# A minibinder against adenylate kinase, side chain by side chain

The target, adenylate kinase: MIKVKTKVRVVLFGPPGSGKGTFSSQIKKILPDIPHISTGDIFRENLKNETPLGLKAKEYMDKGELVPDEITIDMVGNRLGKEDVKEYGFILDGFPRTLNQTEALTQITEIDLFLLLDVSREIITKRILGRYSCKNCGEIFNKYTLPPKTEGICDKCGAEIKFEQRSDDNEETLKNRLDAYEKNAKPIIKYYKKKKLLRKVNAENTLELTENDIKKIIEV

The starting binder, 86 residues long: MTEEERQKKLERLLDKYIDQMKDYLKKRYKKIKKKGKISPESSKLAEKHIEDPRLIFFDKDYQGNLAYAYVFEEFLKENGIDELNE

Predicted structure:
């Protein structure tokens, strides 16, 4: 029987469409008290609550300038100092995204595991570009991965549905976005591989992973 | 409303209003340039989002895109697009 520590400090990494949210939910079924911490949520909360760091960030944003890395690093550091993290560890999503942030994270906390969700570009492309919804009830479909049971008919409400791909959201624009992601991702992945913290997860069928599969992946 | 539901609504709203968002970003960039100097890095970032606003939520946690998610919420508010609060 695989036993997982009750406190694990995980960086969850992967491109959009890799299933990070779904995989995090599967981990939380095993470790229900572990916080999922998103950089986007931290940033938005600091802006909404007008914290000192949020106000500093807003000054740069109002000028159209990049927010200095140190502000984002300090926001993350503040969040990682909370009692829930001290007790249960964390699943950190969206940070680090630069080598500077990676080095800063090492000074803030130890990391037990860097999980890289590995999915082919073909599958990511299908997941992203195949999405559409029922205009009547909002039910989500995917032309390639989650088609309706009856072509042209919504499974939930019976209304007529139609896949329509936008002209400005196509394979070429997605390729360009993925190329940019991978360029920024490479030095970060190399850093954690060198530290022997990298663990690749085949994320093409994460919903088929058993509880024991997940326990083995996050075992430290 | 959960944060996941909020995020999905924001993505759908961006899809719906993408052309208006492009125009908003162009006007914002012009105003910023008129008020003062903007760094070359920040200028490139603004042009990137004008050209491809979907980048805002493609990689939303990357530092360069975080600010523009907030800018999109300002766009929704300024244009009376109230669907997020439902």
């Amino acid at each position: 029987m695989i036993k997982v520590k009750t406190k694990v400090r995980v960086v969850l990494f992967g491109p959009p469409g890799s299933g990070k949210g779904t995989f995090s939910s599967q981990i939380k079924k095993i470790l229900p008290d572990i916080p999922h911490i998103s950089t986007g949520d931290i940033f938005r909360e600091n802006l909404k609550n007008e914290t000192p760091l949020g106000l500093k960030a807003k000054e740069y944003m109002d000028k159209g300038e990049l927010v200095p890395d140190e502000i984002t690093i300090d926001m993350v550091g503040n969040r990682l100092g909370k009692e829930d993290v001290k007790e249960y560890g964390f699943i950190l999503d969206g940070f680090p995204r630069t080598l500077n942030q990676t080095e800063a994270l090492t000074q803030i906390t130890e990391i037990d595991l860097f999980l890289l969700l590995d999915v082919s570009r073909e599958i990511i492309t299908k997941r992203i570009l195949g999405r559409y919804s029922c205009k009547n009830c909002g039910e989500i479909f995917n032309k390639y991965t989650l088609p309706p049971k009856t072509e042209g008919i919504c499974d939930k409400c019976g209304a007529e549905i139609k896949f329509e791909q936008r002209s400005d959201d196509n394979e070429e624009t997605l390729k360009n976005r993925l190329d940019a992601y991978e360029k920024n991702a490479k030095p970060i992945i190399k850093y954690y591989k060198k530290k022997k913290l990298l663990r690749k997860v085949n994320a093409e069928n994460t919903l088929e992973l058993t509880e024991n599969d997940i326990k083995k992946i996050i075992e430290v | 409303m959960t944060e996941e539901e909020r995020q999905k609504k924001l993505e759908r709203l961006l899809d719906k209003y993408i052309d208006q968002m492009k125009d908003y970003l162009k006007k914002r960039y012009k105003k910023i340039k008129k008020k003062g100097k903007i760094s070359p890095e920040s200028s490139k970032l603004a042009e990137k989002h004008i050209e491809d606003p979907r980048l805002i939520f493609f990689d939303k946690d990357y530092q360069g895109n975080l600010a523009y998610a907030y800018v999109f919420e300002e766009f929704l508010k300024e244009n009376g697009i109230d669907e997020l609060n439902e």

Let's begin with the site. Binder helix 4 lay against the target's Phe43, Leu47 and Met61, while helix 2 met the target loop carrying Glu65 and Leu66. Helix 3 reached the target's Leu174 and Arg177, and helix 1 paired with its Arg44 and Arg131.

Every structure and binding effect here was predicted by computer, not measured. Each mutant was built on the best design so far, which I'll call the reference, and mutations always name binder residues.

## Helix 4 and its neighbouring loops

With Glu41Phe + Asp52Pro + Leu66Val, predicted engagement of the target waned sharply, so the starting design remained the reference. Binder Glu41 had grazed target Leu66, Asp52 had formed a salt bridge with target Arg177, and the binder's own Leu66 had rested on target Thr39, Gly40 and Phe43. The mutant could not be placed reliably, so a lost charge, a restrictive proline and altered packing all remained suspects.

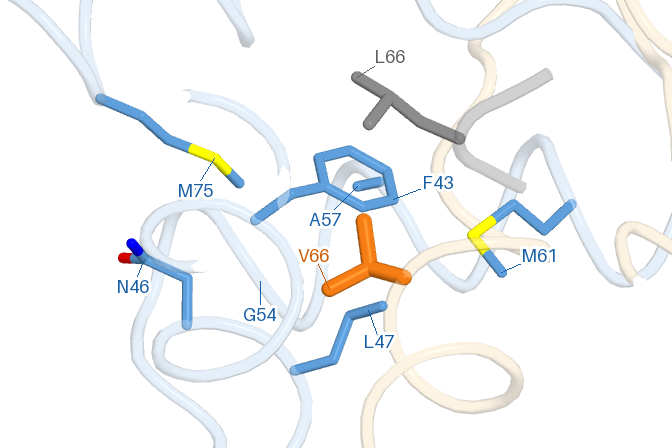
Leu66Val laid onto the earlier pose, old side chain gray and new orange, with target residues including Phe43, Leu47 and Met61 in blue. Here and below, any dashes link polar atoms that lie close in one sampled model; some don't hold up in repeat predictions, and the text doesn't count them.

Asp59Glu + Ala67Leu made the binder superior in predicted binding, and became the reference. The longer acid at 59 switched its salt bridge from target Arg97 to target Lys20, though it also approached the enzyme's like-charged Asp93. Leucine kept alanine's contact with target Met61, plausibly burying more nonpolar surface. Either mutation could have supplied the gain.

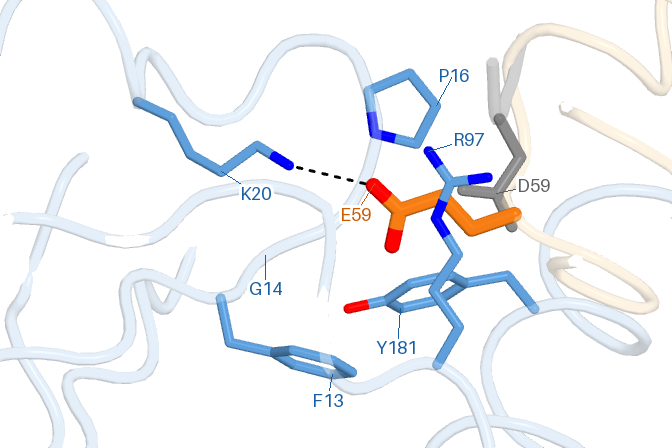
Asp59Glu, with target Pro16, Lys20 and Arg97.

## The rim along helix 1

The Ile32Val mutant was dropped, as it was expected to bind worse. Valine, one carbon smaller, still leaned on target Lys63 as isoleucine had, so the contacts offered no clear explanation.

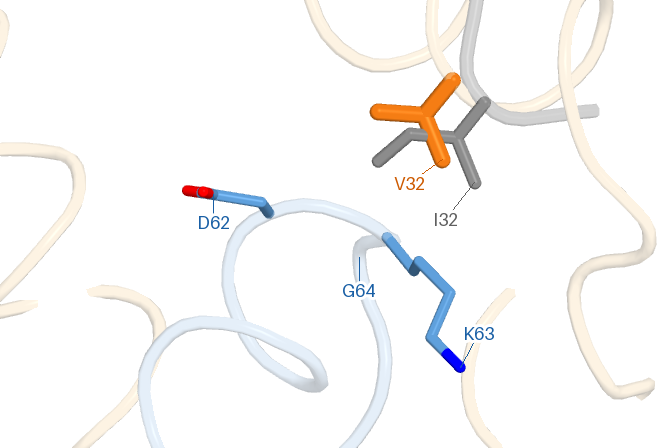
Ile32Val beside target Asp62, Lys63 and Gly64.

With Lys37Glu, modelled engagement persisted essentially unchanged, and the reference stood. Both side chains only brushed target Glu65, probably too lightly for the charge reversal to matter.

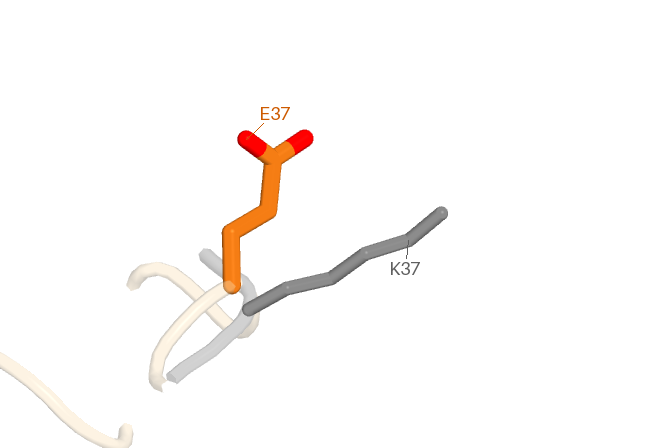
Lys37Glu, with no target residue near enough to draw.

Arg6Tyr + Ile38Met + Lys48Glu left predicted binding on par with the reference and was not kept. Tyrosine preserved the packing against target Arg44 without arginine's repelling charge. Position 38 stayed marginal, and neither residue at 48 found a steady partner. Elsewhere, binder Tyr70 gained a hydrogen bond to target Lys58 while binder Ser39 lost its bonds to target Glu65, so gains and losses may have cancelled.

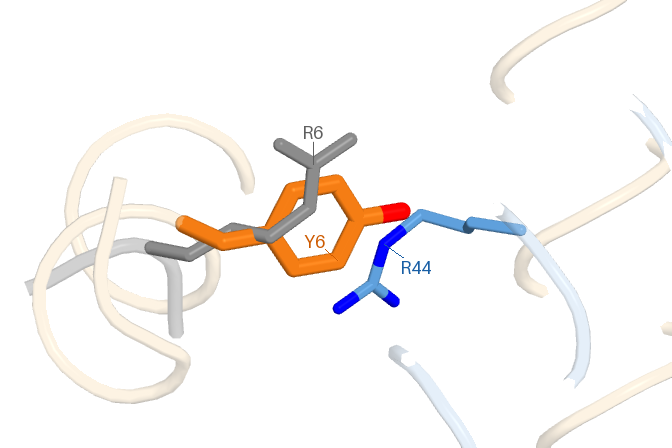
Arg6Tyr next to target Arg44.

## The centre: helices 2, 3 and 4

The Arg54Met + Phe58Ile + Asp61Glu mutant was set aside, with weaker computed binding. Methionine gave up arginine's salt bridges to target Asp168 and Asp169. The phenyl ring had nestled among target Pro16, Ile128, Leu174, Arg177 and Leu178, of which isoleucine reached only Arg177. Either acid at 61 just skimmed target Asn184. Losing the ring's packing was a plausible cause, though it was not tested alone.

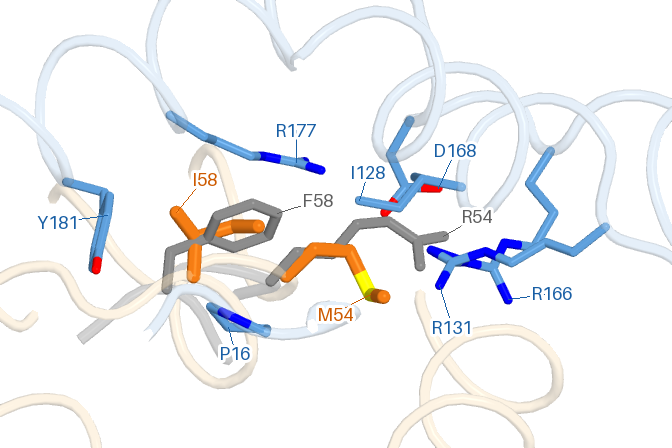
Arg54Met + Phe58Ile, with target Pro16, Ile128, Asp168 and Arg177.

With Arg6Tyr + Glu59Asp + Leu66Ile, predicted engagement intensified, giving us a new reference. Tyrosine again removed a positive charge beside target Arg44. The restored aspartate gave up the bridge to target Lys20 and lay at the fringe of target Arg97. Isoleucine, like leucine, sat on target Thr39 and Phe43. Less repulsion or a better-fitting branch might have helped, but the effects could not be separated.

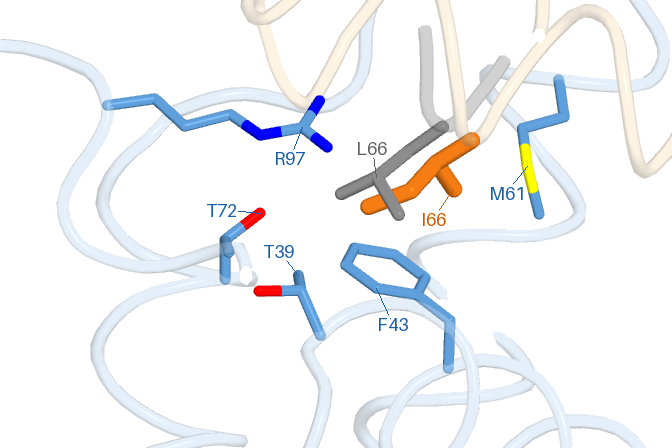
Leu66Ile among target Thr39, Phe43 and Met61.

Tyr6Asp + Gln63His + Gly64Ile made the binder far inferior in modelled binding, and was discarded. Aspartate might seem a natural partner for target Arg44, yet it lost tyrosine's contact, and binder Glu3 lost its bridge to that arginine too. Histidine kept glutamine's hydrogen bond to the backbone of target Val67. Isoleucine, despite its bulk, lost even glycine's faint contact with target Leu66.

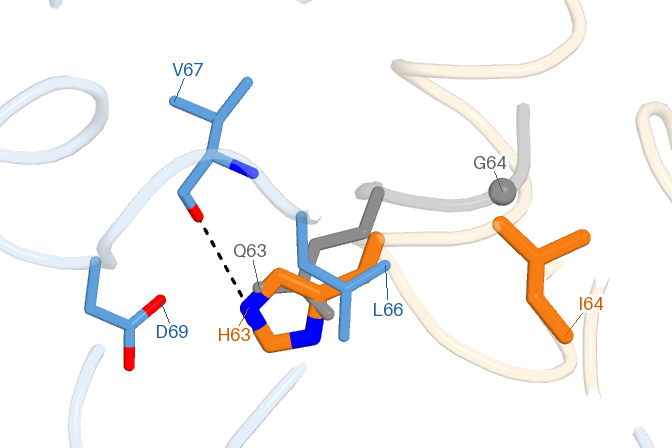
Gln63His + Gly64Ile, with target Leu66, Val67 and Asp69.

Lys48Glu on its own was a keeper, predicted to bind better, and became the reference. Lysine had lacked a stable partner, whereas glutamate formed a salt bridge with target Arg177, which binder Asp52 relinquished. That pairing probably explained the gain. It had not formed in the earlier triple mutant containing Lys48Glu, so the surrounding sequence seemed to matter.

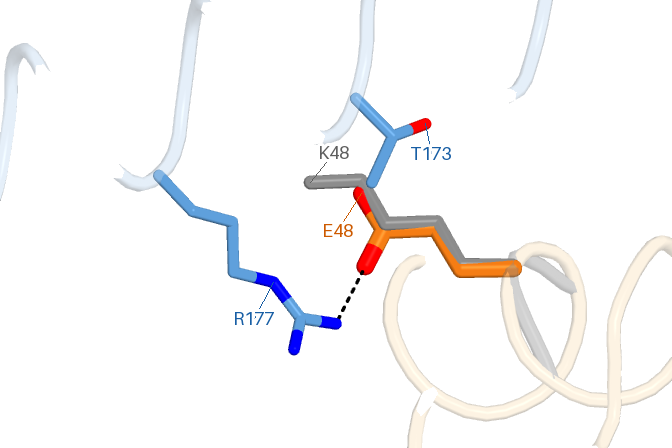
Lys48Glu, the old binder laid onto the new pose, with target Thr173 and Arg177.

With Glu41Asp + Leu67Phe, computed engagement fell steeply, and the reference held. The shorter acid no longer reached target Leu66. Phenylalanine touched that residue as well as leucine's partners, target Met61 and Gly64, but the binder shifted and its Ser42 lost a hydrogen bond to the target backbone. Perhaps the ring was too bulky, though the shortened acid could also have been responsible.

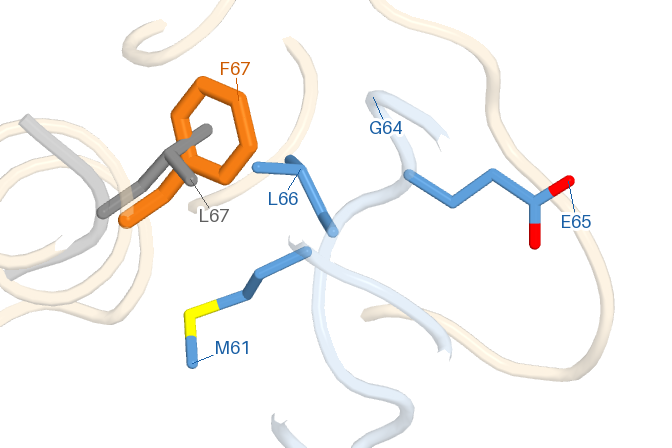
Leu67Phe against target Met61, Gly64, Glu65 and Leu66.

## The two flanks: target Lys63 and Asp169

Ile32Val, tried in this newer background, left expected binding on par with the reference, so isoleucine stayed. Packing against target Lys63 dwindled to a glancing touch. In neither background did valine offer an advantage.

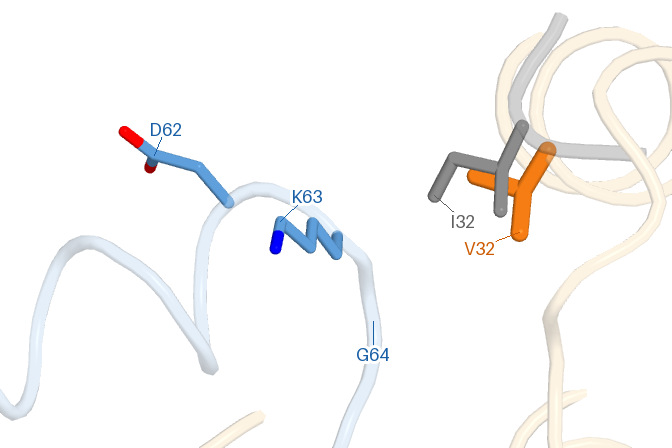
Ile32Val, with target Asp62, Lys63 and Gly64.

The Leu45Phe + Arg54Leu mutant was rejected, its predicted binding worse. Position 45 stayed on target Leu66. Arginine had only skirted target Glu164 and Arg166, while leucine lay against target Asp168 and Asp169, presumably poor company for a hydrocarbon. The binder also moved, and the bridge from its Glu48 to target Arg177 disappeared.

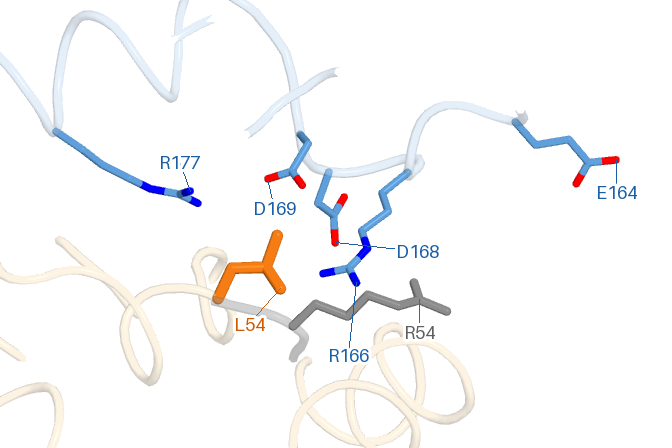
Arg54Leu among target Glu164, Arg166, Asp168 and Asp169.

## The binder's interface tyrosines

With Lys8Ile + Tyr62Glu, modelled engagement waned greatly, and neither mutation was kept. Isoleucine found target Ile140, where lysine had made no lasting contact. Tyrosine had lain against target Arg177, but glutamate, rather than pairing with it, merely grazed target Arg97. The pose changed and binder Glu48 lost its salt bridge, suggesting that the ring had helped organize this region.

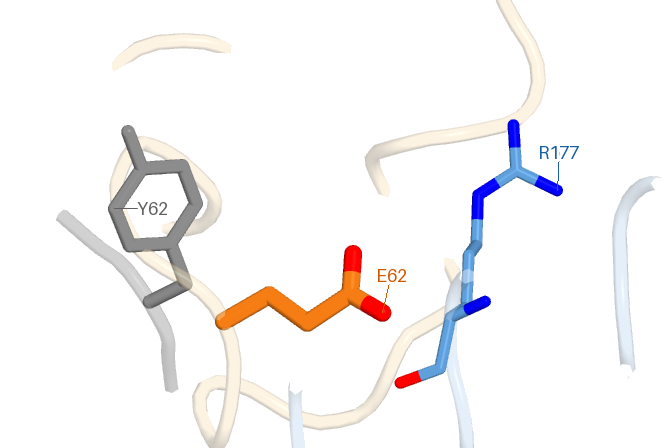
Tyr62Glu, the old binder laid onto the new pose, beside target Arg177.

Tyr6Phe made the binder far inferior in predicted binding, so tyrosine remained. Only a hydroxyl was removed, and both rings rested on target Arg44. Yet the binder repositioned, and its Tyr70 lost the hydrogen bond to target Lys58. The local contacts did not explain so large an effect.

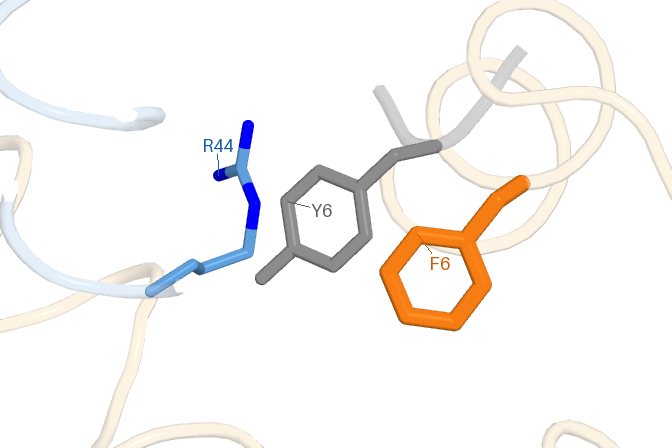
Tyr6Phe next to target Arg44.

The Ile38Asp + Tyr62Asp + Tyr70Met mutant was dropped, computed to bind far worse. Position 38 lost its light touch on target Gly64 and Glu65, and position 62 again left target Arg177. Methionine retained the packing on target Leu47 and Met61, but not tyrosine's hydrogen bonds to target Lys58 and Asp62. The pose shifted, and any of these losses could have contributed.

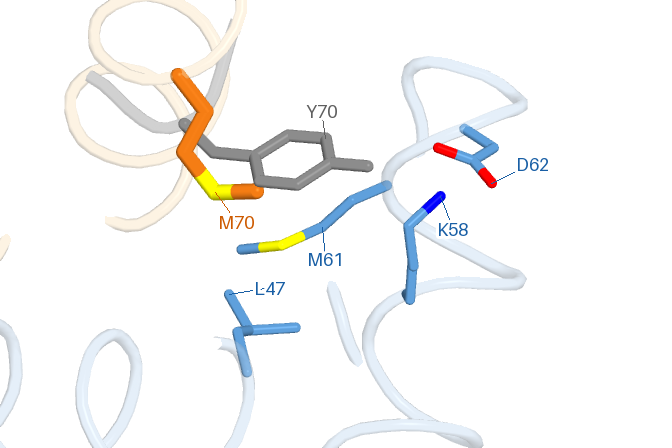
Tyr70Met, with target Leu47, Lys58, Met61 and Asp62.

## The whole interface

The best design carried Arg6Tyr + Lys48Glu + Leu66Ile + Ala67Leu and was predicted to bind far better than the start.

Its sequence: MTEEEYQKKLERLLDKYIDQMKDYLKKRYKKIKKKGKISPESSKLAEEHIEDPRLIFFDKDYQGNILYAYVFEEFLKENGIDELNE

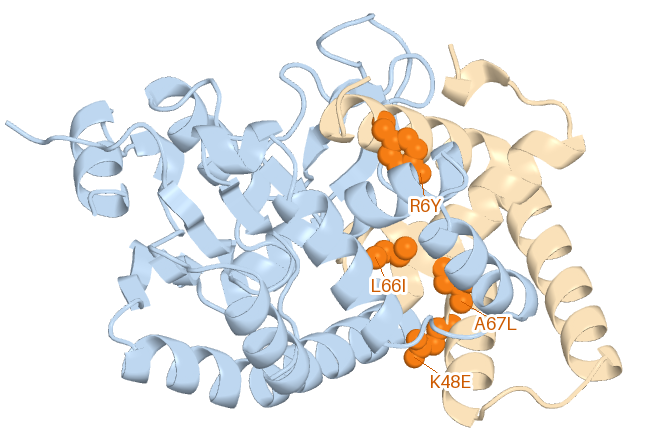
The final complex, target pale blue and binder pale orange, with side chains that differ from the start as orange spheres.

So what did this target want? On binder helix 4, the predictions favored aliphatic side chains, Ile66 against target Phe43 and Leu67 against target Met61, although neither was tested alone. Beside them, binder Tyr70 supplied both packing and hydrogen bonds. Around target Arg177, they favored a glutamate at binder position 48, the only gain traced to a single mutation, together with the rings of binder Phe58 and Tyr62. Against target Arg44, they favored tyrosine at position 6, where even phenylalanine was no substitute.

The predictions argued against trimming binder Ile32 and, less certainly because mutations came together, against an acid at 6 or 62, a nonpolar residue at 54, a smaller residue at 58 or a ring at 67. An arginine on this target was not always an invitation for an acid: where a binder ring already lay against one, the predictions favored keeping the ring.